The surface that this nanobody covered on LolD, the ATP-binding protein of the lipoprotein-releasing system, was assembled from helices, strands and their connecting loops. It presented exposed leucines and phenylalanines alongside a helical stretch rich in charged side chains.

Target sequence: MAETVIKIRNVKKIYRMGNEKIPAINNLSLDISHGEICCLLGKSGSGKSTLLNLIAGLEKPTKGSIIFNKCHMERMNEDQLAKFRQQYVGFVFQSYNLLSTLTALENVTLPLIFRKVPTAERNKRAMEMLNAVGLSERANHKPSEMSGGQQQRVSIARAFINSPQVVFADEPTGNLDTKTTYEMMDLITDLAQKNKQTLVIVTHDLEISEYADRIIHLSDGKIEKIEHNKNRRQSKPHQEKGEHIK

Starting nanobody (VHH) sequence: EVQLVESGGGLVQPGGSLRLSCAASGFTFSDYAMSWVRQAPGKGLEWIGRIRPDGDTKYNPSLESLVTISRDNSKNTLYLQMNSLRAEDTATYYCARLLNGYSSSPGDILLFVWGQGTTVTVSS

A model of the two together, with the target as the first chain:
């Protein structure tokens, strides 16, 4: 029986824009299982990014509860939430969020510095992670010396280095070409599976959603349907221009 | 795309003052808390403070008496005023966008969007 890592119960998120109320999430409930690859699929304005921010503890819900690892996130203060994220969460972003003055190695070590891991140990672990993402030869390169795909590999290494329980990937391939996209998705999903980590992917791209065990179709702040994908896409040889398969 | 461009760095004498600016584009500036972070040569990152959309500030206690963070939401600009500068204030100063409008913890620094930095040198 798969254990639930994130429980979302009757969550609403309302933004106030002057005198208008915008219901970005409208009474949504969802369970995410430990070790699951879950996709939040939707168009712009569907609430997918808002939902990610809520379940990652980056924003609080207007109403409802979000229980992560048996802790009520909606009740935590900002310092508690930051400590919780440092311990349990990794992030992969579309725009990488690498520090431009730091090398690949230095960027990957950052989560371990904040957990006060000694320098020799964190450099060793960061080099091992860079090797796992295929970048050991570029450890001393800065972001400006690397391609978008290489920068995303550094971002992935940074997200996984602290052994998080959940990794959130927000449009992780949105800035990448088709071939590199499949390479990054293979990498992210293989790492999460190898480590039995939960992966939550936010995307508008149907082909990316095929990597997930479950696809949560979002529209107008509500779940339209939940699709169970028993034959999810896994590591395989690259297909030229993925759209040709359809 | 989100861009943060710092300016106003340069050479300044000990005891002097300097005001740094950060021009923001590619996002709704008034929705986000903003932060300043610095890195002295050969040292780690040091958080300076943050300011929320409504002007609420929080500072690193060791720097609180030396700095003032402000913002102009109509100009999409973040400011750092530094006074009574010392040689140890020599650093690259980075503007950063926090995760949302109410983030307050330096523990979120890994999730920030960073500028390229501007260099301040304090030397007689």
């Amino acid at each position: 029986m798969a254990e639930t890592v994130i429980k979302i119960r009757n969550v609403k998120k309302i933004y106030r824009m002057g005198n208008e109320k915008i219901p970005a999430i409208n009474n949504l409930s969802l369970d995410i299982s430990h070790g699951e690859i879950c996709c939040l699929l939707g168009k712009s304005g569907s609430g997918k990014s808002t939902l990610l921010n809520l379940i990652a503890g980056l924003e609080k819900p207007t109403k409802g509860s979000i229980i992560f690892n048996k802790c009520h996130m909606e009740r935590m203060n900002e310092d508690q939430l930051a400590k919780f994220r440092q311990q349990y969460v990794g992030f992969v972003f579309q725009s990488y969020n690498l520090l431009s003055t730091l090398t690949a190695l230095e960027n990957v070590t950052l989560p371990l510095i904040f957990r006060k891991v000694p320098t020799a140990e964190r450099n060793k672990r960061a080099m091992e992670m860079l090797n796992a993402v295929g970048l050991s030869e570029r450890a001393n390169h800065k972001p400006s010396e690397m391609s978008g795909g290489q920068q995303q590999r550094v971002s992935i290494a940074r997200a996984f280095i602290n052994s998080p329980q959940v990794v959130f990937a927000d449009e992780p391939t949105g800035n990448l070409d088709t071939k590199t996209t499949y390479e990054m998705m293979d990498l992210i999903t293989d790492l999460a599976q190898k480590n039995k980590q939960t992966l939550v992917i936010v995307t508008h791209d149907l082909e990316i959603s095929e990597y997930a065990d479950r696809i949560i179709h979002l529209s107008d702040g509500k779940i339209e349907k939940i699709e169970h994908n028993k034959n999810r896409r896994q590591s395989k040889p690259h297909q030229e221009k993925g759209e040709h398969i359809k | 795309e989100v861009q943060l461009v710092e300016s106003g760095g340069g050479l300044v004498q000990p005891g002097g003052s300097l005001r740094l600016s950060c021009a923001a584009s590619g996002f709704t500036f008034s929705d986000y808390a903003m932060s300043w972070v610095r890195q002295a040569p050969g040292k780690g990152l040091e958080w300076i403070g943050r300011i929320r959309p409504d002007g609420d500030t929080k500072y690193n206690p060791s720097l609180e008496s030396l700095v003032t963070i402000s913002r102009d939401n109509s100009k999409n600009t973040l400011y750092l005023q530094m006074n009574s500068l010392r040689a140890e204030d020599t650093a690259t100063y980075y503007c950063a966008r926090l995760l949302n409008g109410y983030s307050s913890s330096p523990g979120d620094i890994l999730l920030f969007v960073w500028g390229q930095g501007t260099t301040v040198t304090v030397s007689s």

Numbering ran sequentially along each chain, with no antibody scheme applied. Each candidate was made from the best design so far, called the parent, and compared with it. All structures and binding outcomes were computational estimates, and none was measured.

## Candidate 1: L110G

Following L110G, predicted binding was essentially unaltered. In CDR3, the binder's leucine had rested against target L110, P111 and F114, whereas glycine only grazed target N97 and R158. Framework Y94 gained contact with target L99, and framework Q116 a hydrogen bond to target S100, perhaps offsetting the lost packing. The starting design remained the parent.

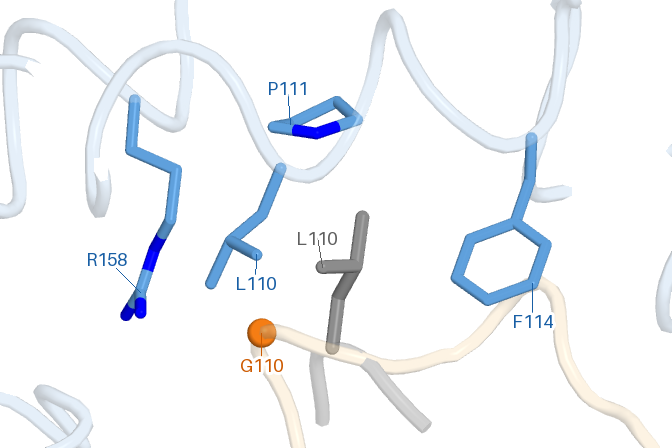
L110G beside target L110, P111, F114 and R158, with the old side chain gray, the new residue orange and target residues blue. Here and below, any dashes link polar atoms that lie close in one sampled model; only those that persist from model to model count as bonds in the text.

## Candidate 2: N100T

With N100T present, the binder's modelled hold tightened. The CDR3 asparagine had hydrogen-bonded to the backbone of target L58, while threonine only brushed target L58 and E59. The benefit may have been indirect, since binder R52 gained a salt bridge to target E78. This candidate became the parent.

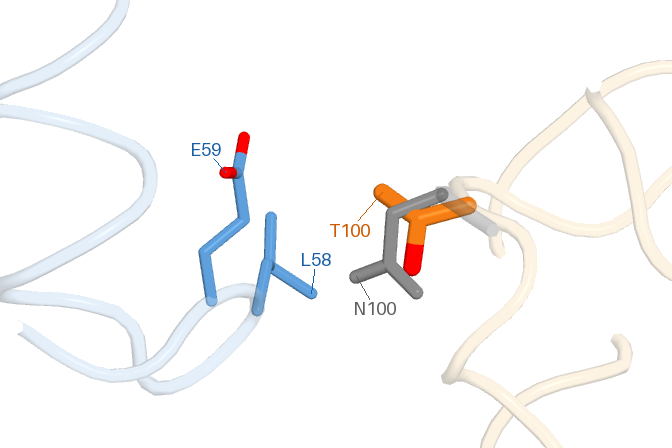
N100T beside target L58 and E59.

## Candidate 3: I109Q+F112I

Compared with the parent, I109Q+F112I was predicted to bind far more weakly. In CDR3, I109 had packed against target F114, and F112 against target F93. The candidate could not be placed reliably and was dropped. A polar amide and the loss of a ring may each have suited those aromatic partners poorly.

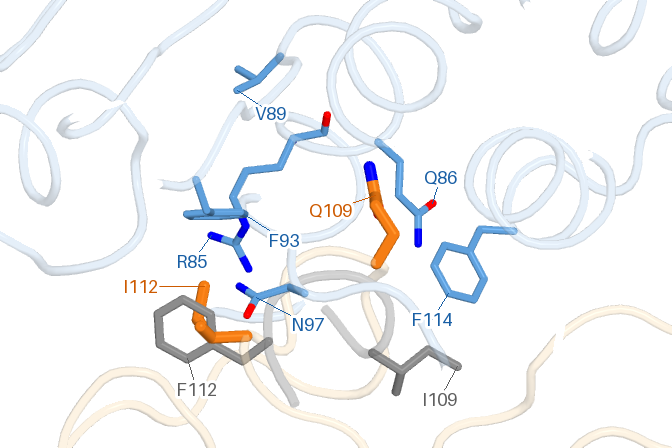
I109Q+F112I among target R85, Q86, F93, N97 and F114.

## Candidate 4: R52T+P106Y

Set against the parent, R52T+P106Y showed inferior computed binding. R52 in CDR2 had paired with target E78, and P106 in CDR3 had lightly touched target F114. Short, neutral threonine could not preserve a salt bridge, a plausible cost, although the new contacts were too uncertain to interpret. The parent was retained.

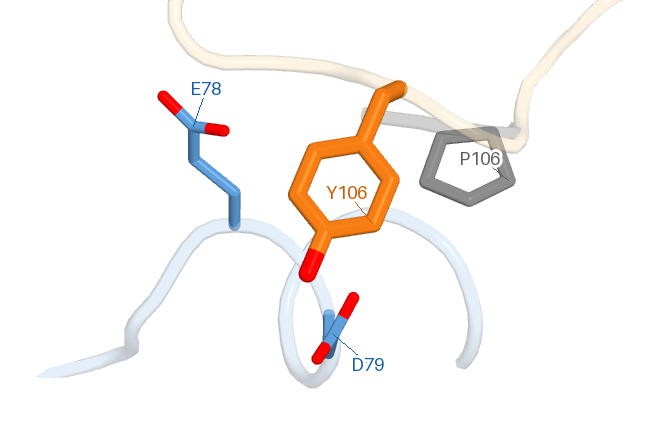
P106Y near target E78 and D79, with the parent superposed on the new pose.

## Candidate 5: S104R+L110R

For S104R+L110R, predicted binding deteriorated sharply. Binder S104 had skimmed target E78, and binder L110 had lain against target L110 and P111. No dependable arrangement emerged for the two CDR3 arginines, and neither was kept. Since glycine had been tolerated at binder position 110, added charge or bulk seemed a likelier cause than the loss of leucine.

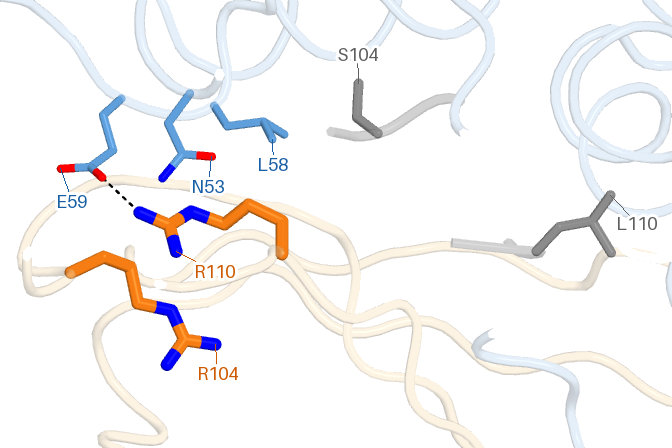
S104R+L110R with target N53, L58 and E59, the parent overlaid on the new pose.

## Candidate 6: R52Y+S105Y

R52Y+S105Y was expected to weaken binding greatly. It removed the binder's charged partner for target E78 and put a large ring in CDR3 where serine had fitted against target D79. Lost attraction or crowding could have been responsible, but the modelled complex was too doubtful to distinguish them. The parent stood.

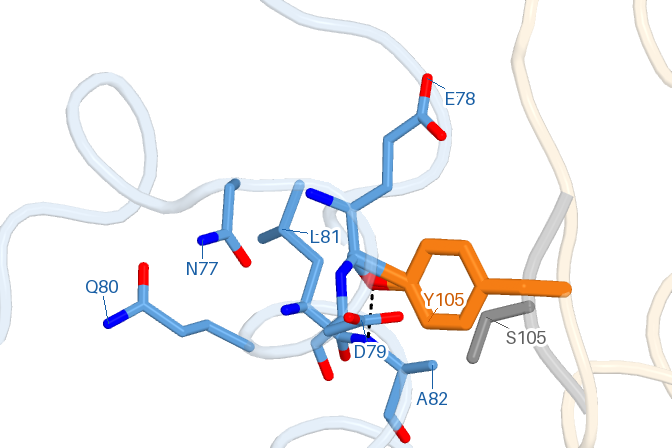
S105Y beside the target stretch from N77 to A82.

## Candidate 7: R52N+S105K

Following R52N+S105K, computed binding was greatly reduced. Lysine might have seemed a good match for target D79, the old serine's neighbour, but asparagine gave up the charge that had paired with target E78. The candidate had no trustworthy pose and was discarded. Every replacement of binder R52 came with a second change, so its own contribution stayed unresolved.

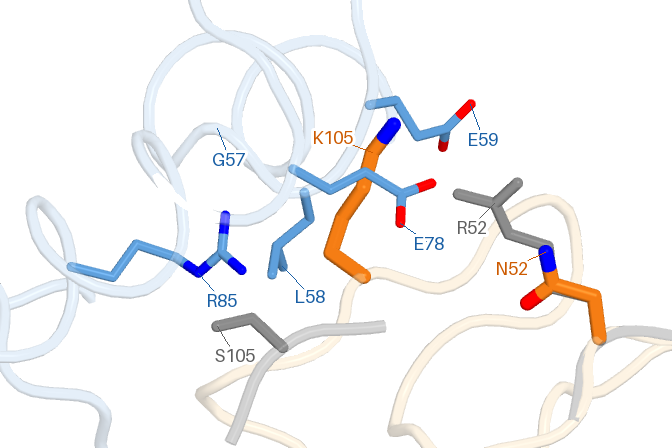
R52N+S105K with target L58, E59, E78 and R85, the parent superposed on the new pose.

## Candidate 8: G107L+L110G

With G107L+L110G in place, the predicted hold tightened greatly. Binder G107 had scarcely reached target A82 and Q86, whereas leucine packed against both and against target K83 and F114. Binder G110 traded the old packing on target L110 and P111 for a backbone hydrogen bond to target R158. Binder L45, W47 and S103 also gained contacts with target L99, F114 and L58, respectively.

L110G alone had been neutral in the starting design, suggesting that the new leucine supplied much of the gain by covering the helix, possibly helped by glycine's flexibility. Both replacements were carried forward.

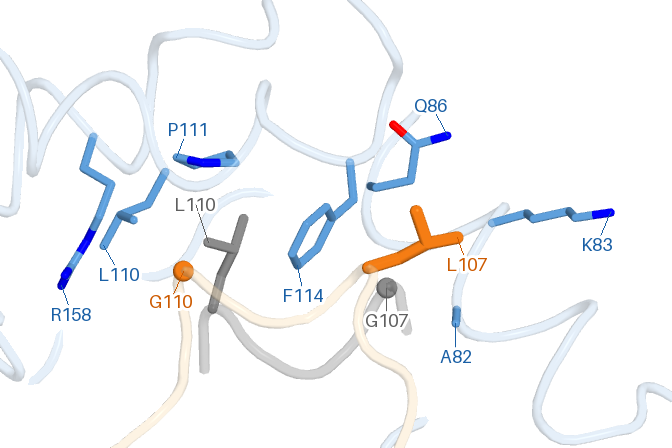
G107L+L110G among target A82, K83, Q86, L110, P111, F114 and R158.

## Candidate 9: Y102R+D108Q

Y102R+D108Q bound far more weakly than the parent in the prediction. In CDR3, Y102 had lain against target K60, E78 and L81 and hydrogen-bonded to the E78 backbone. Binder D108 had formed a salt bridge with target R85, despite the nearby like charge of target E78. Losing either the ring or the ion pair could have mattered, but the new geometry was unreliable. Neither replacement was kept.

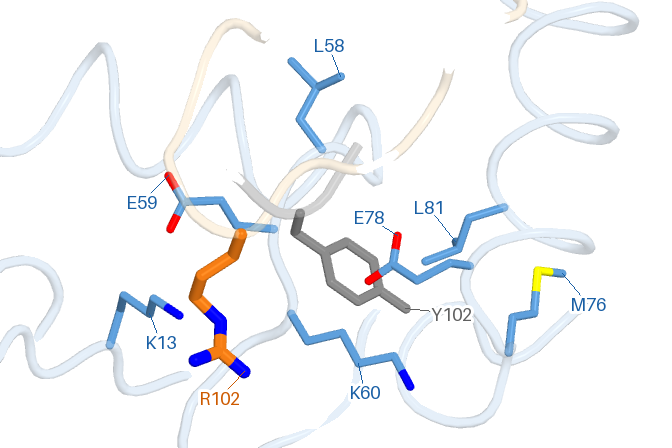
Y102R near target K60, M76, E78 and L81.

## Candidate 10: D108L+F112N

When D108L+F112N was set against the parent, its modelled binding proved far inferior. Leucine could not maintain the salt bridge to target R85, while binder F112 had made only glancing contact with target N97. This pointed tentatively to the aspartate, although the phenylalanine might have supported the loop's shape. No credible pose was obtained, and the parent stayed.

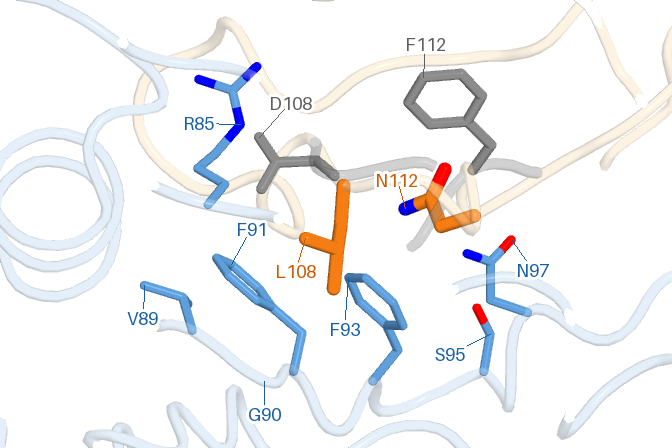
D108L+F112N with target R85, F91, F93 and N97, the parent overlaid on the new pose.

## Candidate 11: D31S+P106Y

For D31S+P106Y, predicted binding improved. Position 31 in CDR1 made no persistent target contact before or after, and binder Y106 packed against target F114 as proline had. Binder L45 and I109 gained contact with target I113, while binder W47 and L107 lost theirs with target F114.

An aromatic partner may have suited that phenylalanine, although neither replacement was tested alone. P106Y had fared differently alongside R52T in an earlier parent, which showed the risk of judging one replacement from a pair. This candidate became the parent.

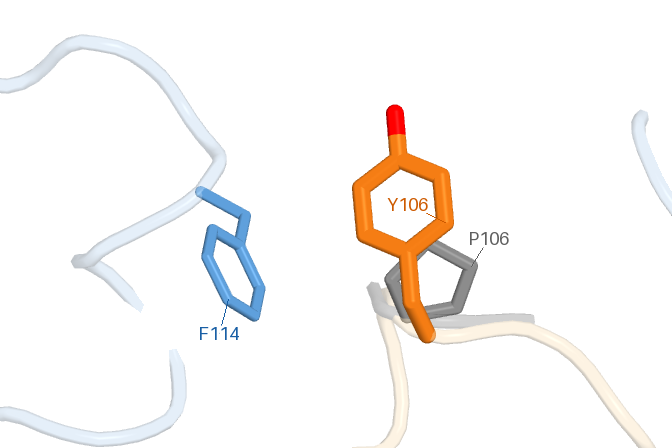
P106Y beside target F114.

## Candidate 12: L99H+L111I

L99H+L111I was expected to weaken binding substantially. In CDR3, histidine kept the contacts with target L58 and F93 and added a hydrogen bond to target N53. Isoleucine kept target F91 and F93 and also reached L58. Binder R50 and R52 gained salt bridges to target E78, but binder Y102 lost its hydrogen bond there and binder L45 left target I113.

These contacts did not readily explain so large a decline, though burying a polar histidine may have been costly. The parent was kept.

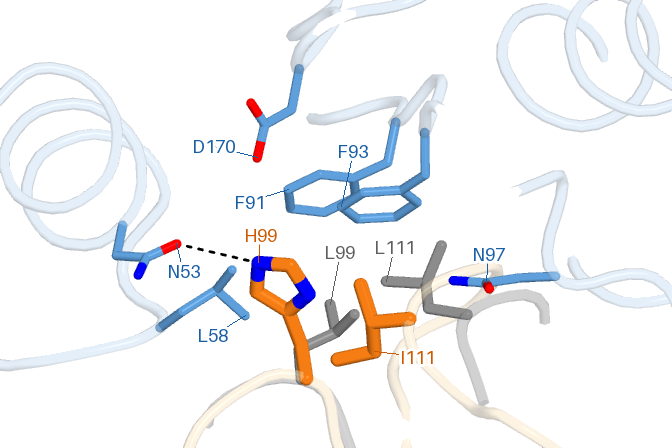
L99H+L111I among target N53, L58, F91 and F93.

## Candidate 13: L107G+L111F

Following L107G+L111F, predicted binding fell steeply. Glycine surrendered the packing on target A82 and K83 and only grazed Q86. Phenylalanine retained target F91 but exchanged F93 for R85. Binder Y102 also lost its contact with target K60 and its hydrogen bond to target E78. New salt bridges from binder R50 and R52 to that glutamate apparently could not compensate, and the candidate was set aside.

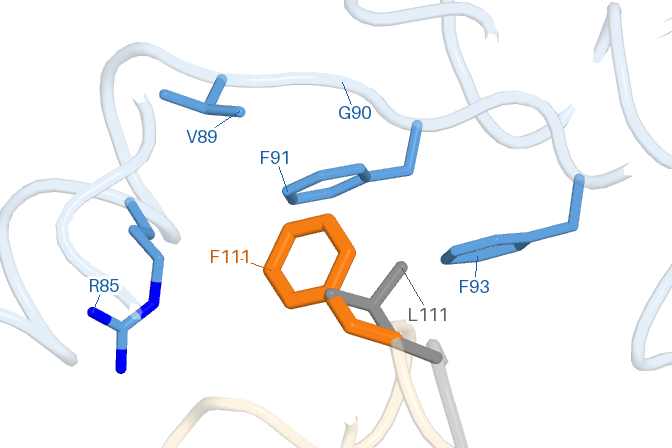
L111F beside target R85, F91 and F93.

## Candidate 14: T100S+S105G

With T100S+S105G present, the computed hold loosened markedly. Binder S100 preserved the hydrogen bond and packing at target L58 but lost contact with target E59. Binder G105 no longer made a backbone hydrogen bond to target E78, although binder R50 and R52 again paired with that residue. Trimming both side chains may have left CDR3 less well organized. The parent was unchanged.

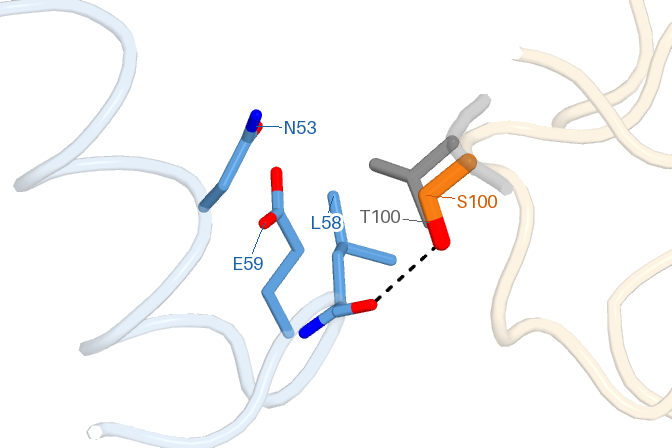
T100S beside target N53, L58 and E59.

## Candidate 15: G110P+F112S

Relative to the parent, G110P+F112S was predicted to bind much more weakly. The backbone of binder G110 had hydrogen-bonded to target R158, and binder F112 had brushed target N97. Proline may have forbidden the required backbone shape, or serine removed support for the loop, but no reliable complex was available to decide. The candidate was dropped.

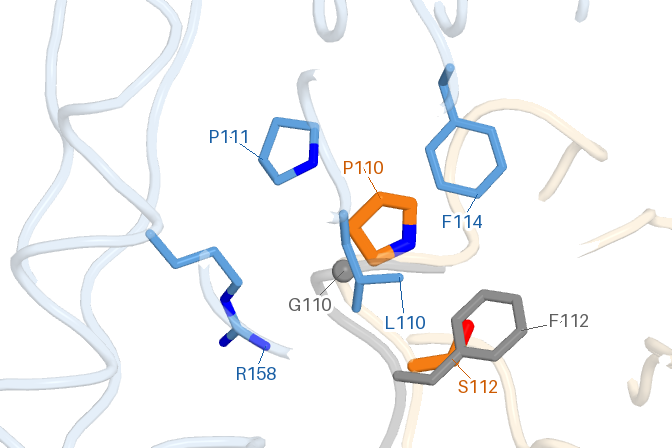
G110P+F112S near target L110, P111, F114 and R158.

## The resulting design

The best design was candidate 11, which carried D31S+N100T+P106Y+L110G together with G107L. Its interface was confidently modelled, and its predicted binding was far better than that of the start.

Final sequence: EVQLVESGGGLVQPGGSLRLSCAASGFTFSSYAMSWVRQAPGKGLEWIGRIRPDGDTKYNPSLESLVTISRDNSKNTLYLQMNSLRAEDTATYYCARLLTGYSSSYLDIGLFVWGQGTTVTVSS

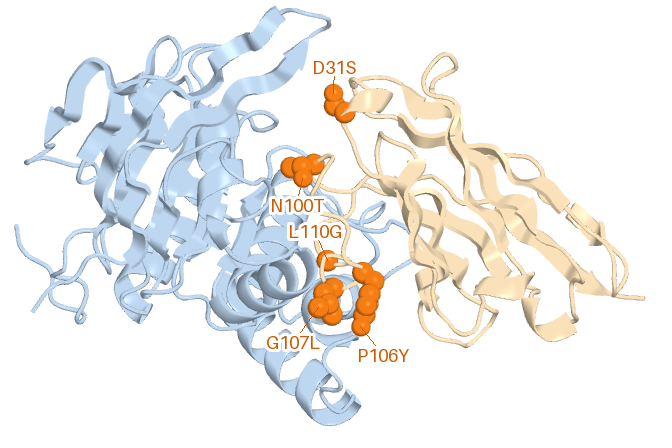
The whole final complex, with the target pale blue, the binder pale orange and side chains differing from the start as orange spheres.

The predictions favored an interface carried by CDR3, with hydrophobic side chains on the target's nonpolar patches. Binder L99 and L111 together covered target L58, F91 and F93, binder Y106 and I109 met target F114, and binder L107 lay along target A82, K83 and Q86. Framework L45, Y94 and W114 surrounded target L99.

Among the polar contacts, the favored binder had threonine at 100 for the backbone of target L58, tyrosine at 102 and serines at 104 and 105 for target E78, and flexible glycine at 110 for target R158. Binder D108 and K58 paired with target R85 and D79, respectively. The predictions disfavored pairs of replacements that made the hydrophobic positions polar, removed D108, enlarged the serines or put proline at 110, and extra salt bridges to target E78 did not rescue candidates that had lost packing and hydrogen bonds.